A binder to bacterial small ribosomal subunit protein uS15 faces a surface of mixed chemistry. The site is mostly helical, with exposed leucine, isoleucine and valine lying among arginines and lysines. The problem is to cover the nonpolar groups while leaving the neighboring charges paired or in water.

Target sequence: MALERIEKEKIMQEFGRTPQDTGSSEVQVALLSKDIKQLTEHCKEHHKDFGSRRGLIRKVCERKKLLKYLERTDEPKYKQLIGKLGLRK

Starting binder, a 91-residue miniprotein: SEEEEEEREEVREYAGLAAALNAVLVESSPGVPASLRRRLRRTARRVKRAYRAGASYREVERLFDAYMAVAKEVLEEAERLEEERKRRGSQ

The binder meets the site with its first and third helices, and every swap below is made in the binder. All structures and binding effects are computed estimates, and none has been tested by experiment.

## Step 1: S28G

S28G, in helix 1, is predicted to be advantageous. Ser28 rests against target His47 and hydrogen-bonds to target Arg53 through both side chain and backbone. Glycine keeps only the backbone bond, but binder Leu25 now packs against Arg53 and binder Ser29 hydrogen-bonds to it. Losing the side chain may let this end of the helix settle around the arginine. The variant becomes the running best.

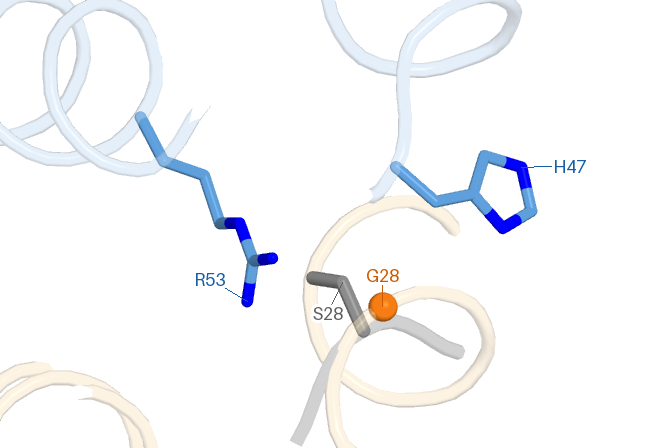
S28G, with the old side chain in gray, the new residue in orange, and target His47 and Arg53 in blue. The close-ups each come from a single predicted structure, whose polar contacts are dashed; the description keeps to bonds found in a majority of the models.

## Step 2: E27N

E27N scores about level with the running best and is not kept. Glutamate and asparagine alike only graze target His47 from helix 1, so the charge here seems to matter little.

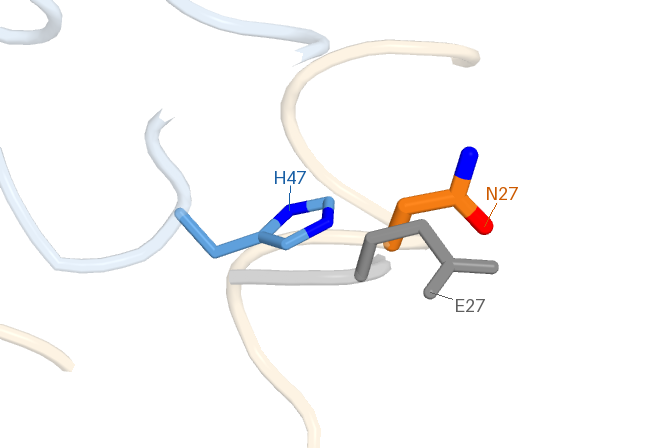
E27N beside target His47.

## Step 3: G28L

G28L is predicted to be severely damaging. Gly28 makes a backbone hydrogen bond to target Arg53, whereas the leucine variant cannot be placed reliably on the target. The order of glycine, then serine, then leucine suggests that there is little room for a side chain here.

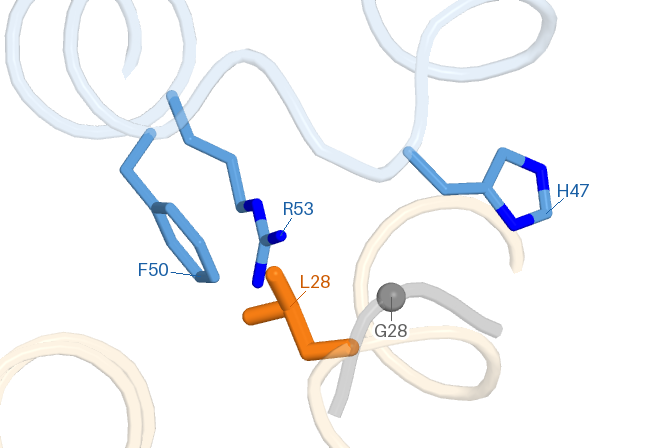
G28L overlaid on the earlier pose, with target His47, Phe50 and Arg53.

## Step 4: Y14M + V24I

Y14M + V24I, both in helix 1, ranks lower than the running best. Tyr14 lies against target Lys64, and Val24 against target Cys43 and Arg53. The swaps remove an aromatic ring and its hydroxyl at one position and add a carbon at the other. The resulting binding mode is uncertain, and either swap could be responsible.

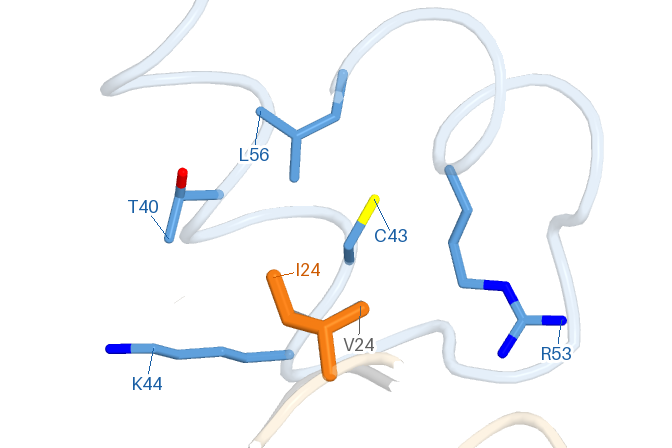
V24I among target Thr40, Cys43, Arg53 and Leu56.

## Step 5: L21F

L21F is expected to reduce affinity. Leu21, in helix 1, makes an aliphatic contact with target Leu56. Phenylalanine is also nonpolar, but its broad, rigid ring may fit less well. The variant has no dependable bound structure against which to check this.

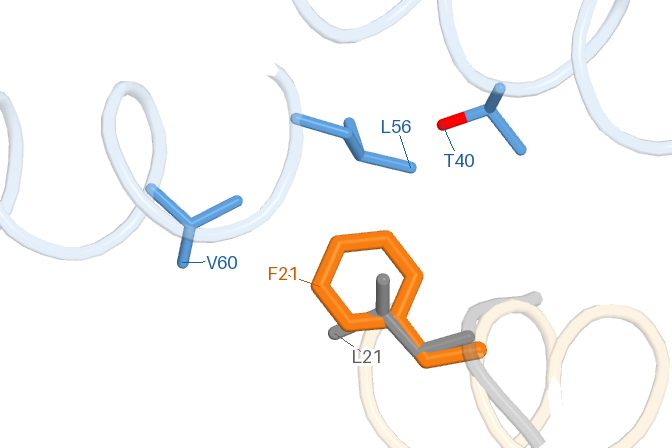
L21F near target Thr40, Leu56 and Val60.

## Step 6: K72M

K72M, in helix 3, scores below the running best. Lys72 leans on target Ile57, presumably through its hydrocarbon stem. Methionine offers a similar stem without the charge, yet the variant's placement is uncertain. The contacts do not explain the loss.

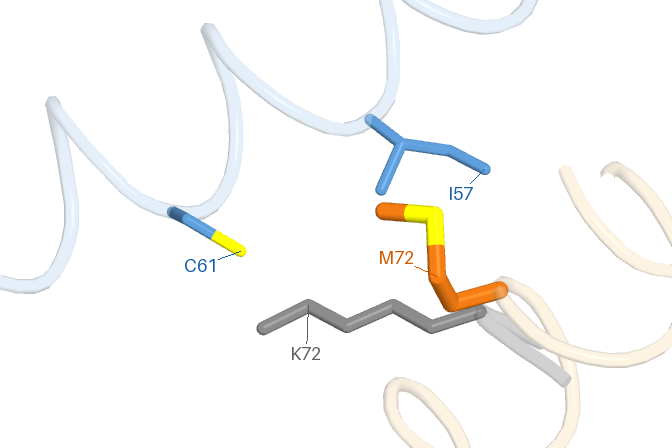
K72M with target Ile57 and Cys61.

## Step 7: E82V

E82V is predicted to destabilize the complex. Binder Glu82, late in helix 3, lies against target Phe50, and no reliable contacts can be assigned to its replacement. Valine might seem a natural partner for a ring, but its shorter reach and poorer helix propensity may count against it.

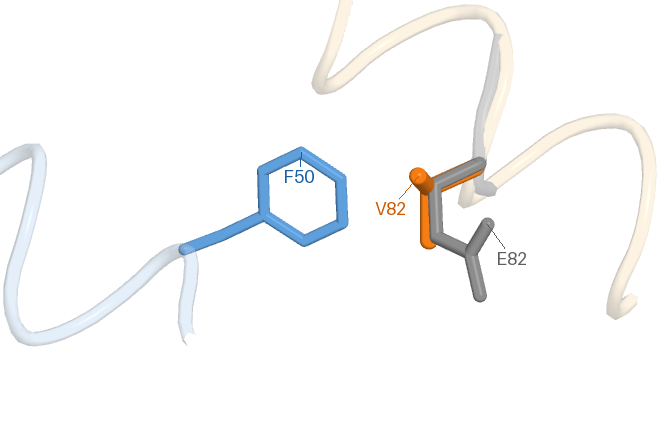
E82V overlaid on the earlier pose, beside target Phe50.

## Step 8: Y57F + E61W

With Y57F + E61W, both in helix 3, the design ranks lower. Binder Tyr57 only brushes target Tyr78, while binder Glu61 forms a salt bridge with target Lys64. Tryptophan adds bulk and cannot form that bridge, a plausible cost, but the new geometry is unresolved and the two swaps cannot be separated.

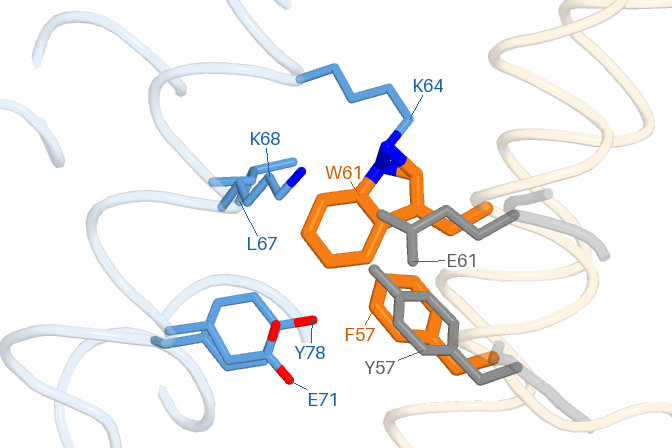
Y57F + E61W near target Lys64, Lys68, Glu71 and Tyr78.

## Step 9: S29Y + L75R

S29Y + L75R scores far below the running best. Ser29, in a loop, hydrogen-bonds to target Arg53, and Leu75, in helix 3, nestles against target Arg53, Arg54 and Ile57. No convincing complex emerges for the variant. A new positive charge beside two arginines is probably unfavorable, though the bulky tyrosine could also interfere.

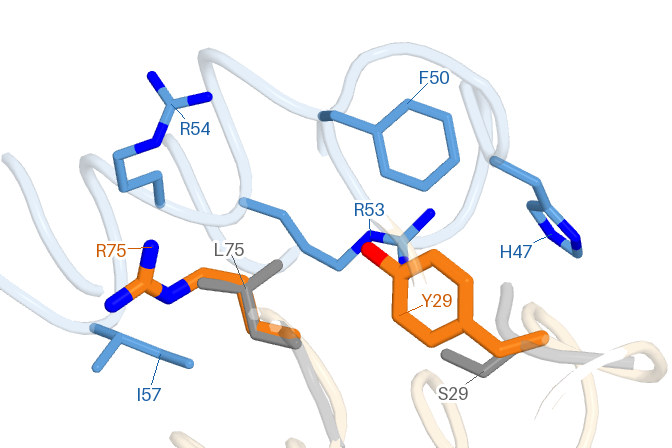
S29Y + L75R overlaid on the earlier pose, with target His47, Arg53, Arg54 and Ile57.

## Step 10: L21Y

L21Y is expected to reduce affinity sharply. Leu21 meets target Leu56, but the tyrosine variant has no well-defined placement. Both aromatic replacements rank below leucine, which points to a constraint on shape. Tyrosine may pay a further price for bringing a hydroxyl to a nonpolar patch.

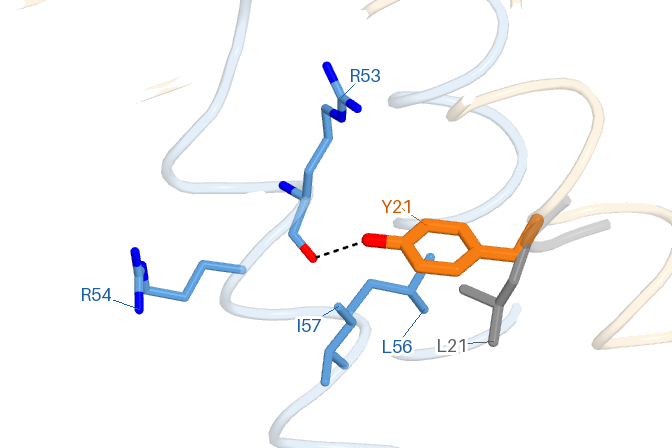
L21Y with target Arg53, Arg54, Leu56 and Ile57.

## Step 11: K72Y + E79D

K72Y + E79D is predicted to destabilize the complex greatly. On helix 3, Lys72 contacts target Ile57, while Glu79 touches target Phe50 and forms a salt bridge with target Arg54. Aspartate keeps the charge but may fall short of the arginine, and tyrosine may fit poorly. With the binding mode in doubt, neither cause can be singled out.

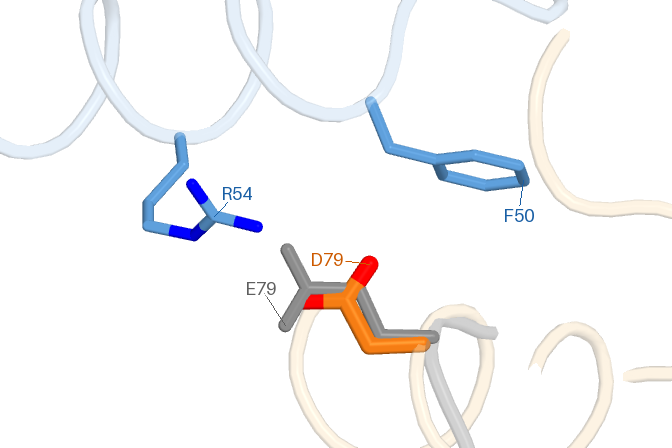
E79D overlaid on the earlier pose, with target Phe50 and Arg54.

## Step 12: E6F

E6F is predicted to be tolerated, without clear gain. Both side chains reach target Ile82 from early in helix 1, and binder Glu9 loses its contact with target Gly86. The added nonpolar surface brings no evident net benefit, so the running best still carries S28G alone.

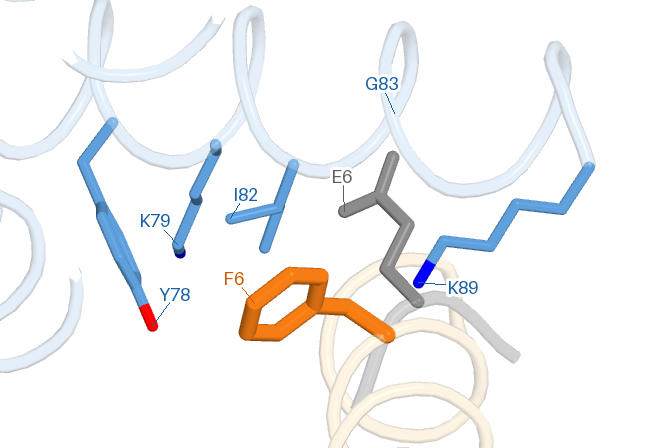
E6F near target Tyr78, Lys79, Ile82 and Gly83.

## Step 13: E9A

E9A is expected to enhance affinity and is carried forward. Alanine preserves the contact that Glu9 makes with target Gly86, although binder Leu25 loses its contact with target Arg53. Because glycine leaves the target backbone exposed, a small, helix-favoring methyl group may suit this spot better than a carboxylate that needs water.

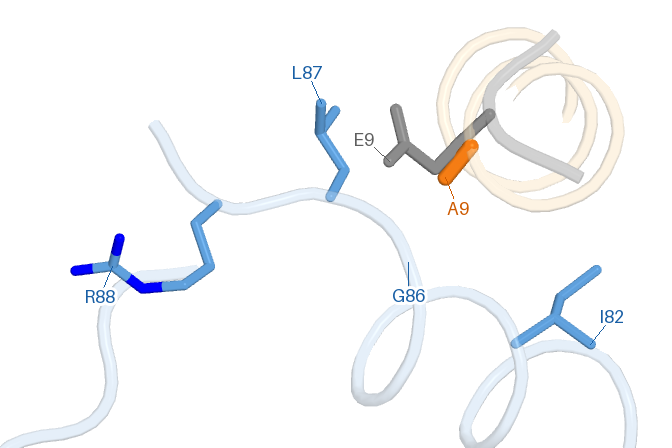
E9A beside target Ile82, Gly86, Leu87 and Arg88.

## Step 14: E10G + Y57L

E10G + Y57L scores far above the running best and takes its place. Glu10, in helix 1, presses on target Ile82, whereas glycine only skims Ile82 and the adjacent Gly83. In helix 3, the light contact of Tyr57 with target Tyr78 gives way to light contacts of leucine with target Tyr78, Lys79 and Ile82.

The new packing appears nearby, where binder Glu6, Ala9 and Glu13 gain contacts with target Gln80, Gly83 and Ile82, respectively. Meanwhile binder Ser29 loses its hydrogen bond to target Arg53, and binder Glu61 its salt bridges to target Lys64 and Lys68. Smaller residues may let helix 1 sit closer to the target's final helix, but neither swap can be credited alone.

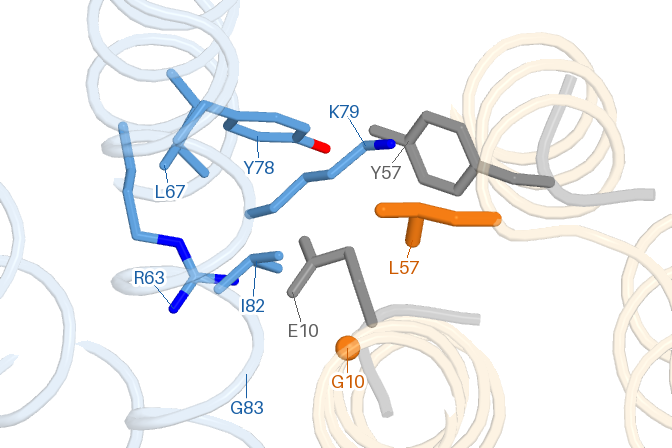
E10G + Y57L with target Tyr78, Lys79, Ile82 and Gly83.

## Step 15: E61Q

E61Q leaves the ranking essentially unchanged and is not kept. Binder Glu61 now packs against target Tyr78 and hydrogen-bonds to it, close to the like charge of target Glu71. Glutamine hydrogen-bonds to both but loses the packing, which may offset the relief from repulsion.

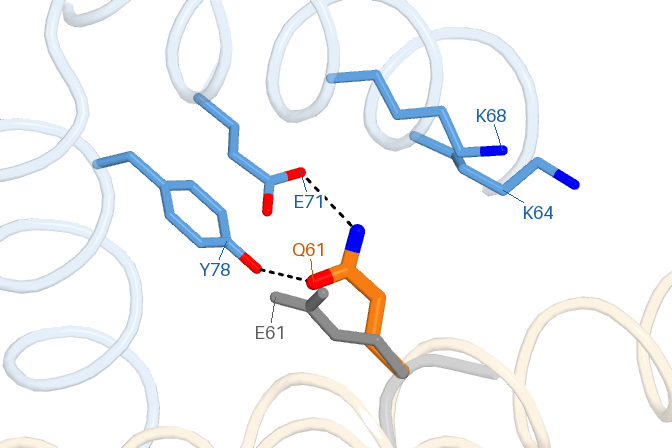
E61Q among target Lys64, Lys68, Glu71 and Tyr78.

## Step 16: A19P + E61R

A19P + E61R is predicted to be highly damaging. Arginine trades the contacts of binder Glu61 with target Tyr78 for a salt bridge to target Glu71 and packing against target Lys68. Binder position 19 has no consistent target contact before or after, but nearby Leu17 loses its hold on target Val60. Proline lacks a backbone NH and may distort helix 1, though a cost from arginine cannot be excluded.

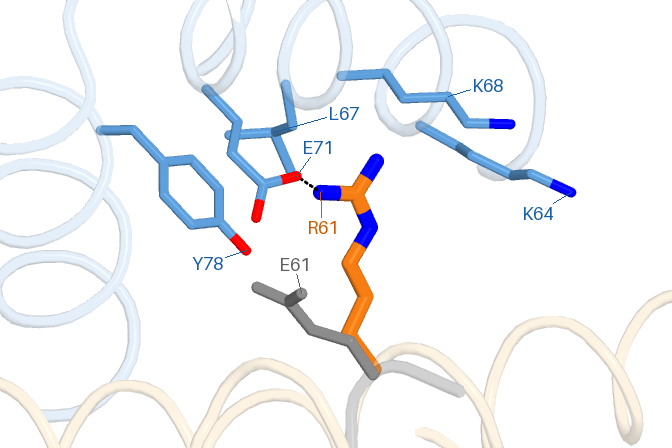
E61R near target Lys68, Glu71 and Tyr78.

## Step 17: R58L + F64W

R58L + F64W, both in helix 3, ranks about the same, so the running best stands. Leucine gives up the faint contact of Arg58 with target Glu75. Tryptophan keeps the contact of binder Phe64 with target Val60 and adds one with target Lys64, while binder Asp65 loses its salt bridge to target Lys68. These changes may roughly cancel.

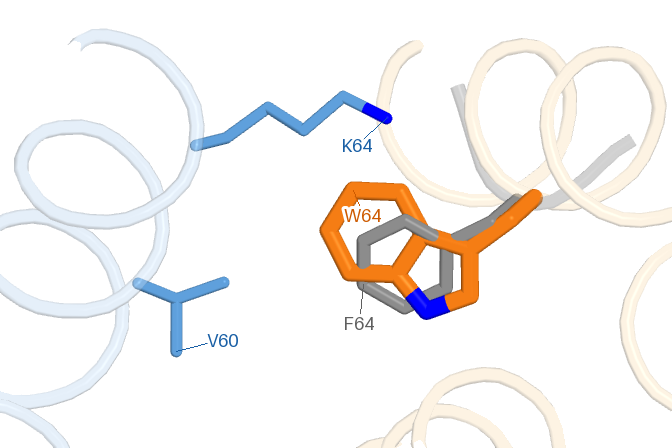
F64W beside target Val60 and Lys64.

## What the site asks of a binder

The best design overall carries S28G + E9A + E10G + Y57L. It ranks far higher than the start, and its interface is predicted with confidence.

Final sequence: SEEEEEERAGVREYAGLAAALNAVLVEGSPGVPASLRRRLRRTARRVKRAYRAGASLREVERLFDAYMAVAKEVLEEAERLEEERKRRGSQ

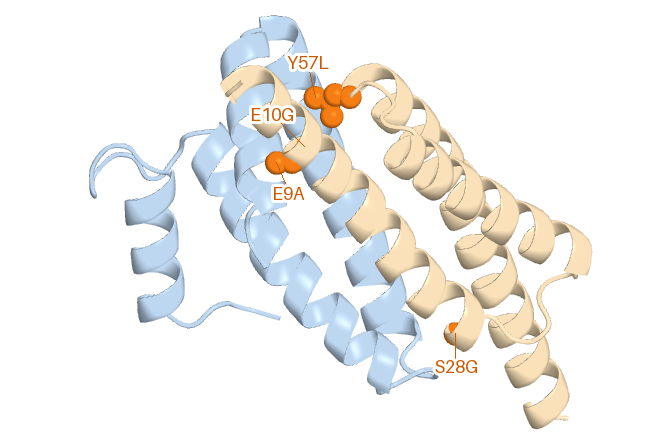
The final complex, with the target in pale blue, the binder in pale orange and the side chains that differ from the start as orange spheres.

The predictions favor a nonpolar center built from two helices. Binder Leu17, Leu21 and Val24 cover target Val60, Leu56 and Cys43, while binder Phe64, Met68 and Leu75 cover target Val60 and Ile57. Leucine is preferred to an aromatic ring at binder position 21, whereas position 64 appears to accept a larger ring.

Around this center, the favored design pairs acids with the target's bases: binder Glu13, Asp65 and Glu79 meet target Arg63, Lys68 and Arg54, respectively. Binder Tyr14 and Glu61 hydrogen-bond to target Tyr78, and glutamine serves about equally at 61. Lysine is favored over methionine at binder position 72, and glutamate over valine at 82.

Toward both ends of helix 1, the predictions favor small residues: glycine at 28, alanine at 9, and glycine at 10 in company with leucine at 57 on helix 3. They argue against bulk at 28 and, less certainly because the swaps come in pairs, against arginine at 75, a shorter acid at 79 and proline within helix 1.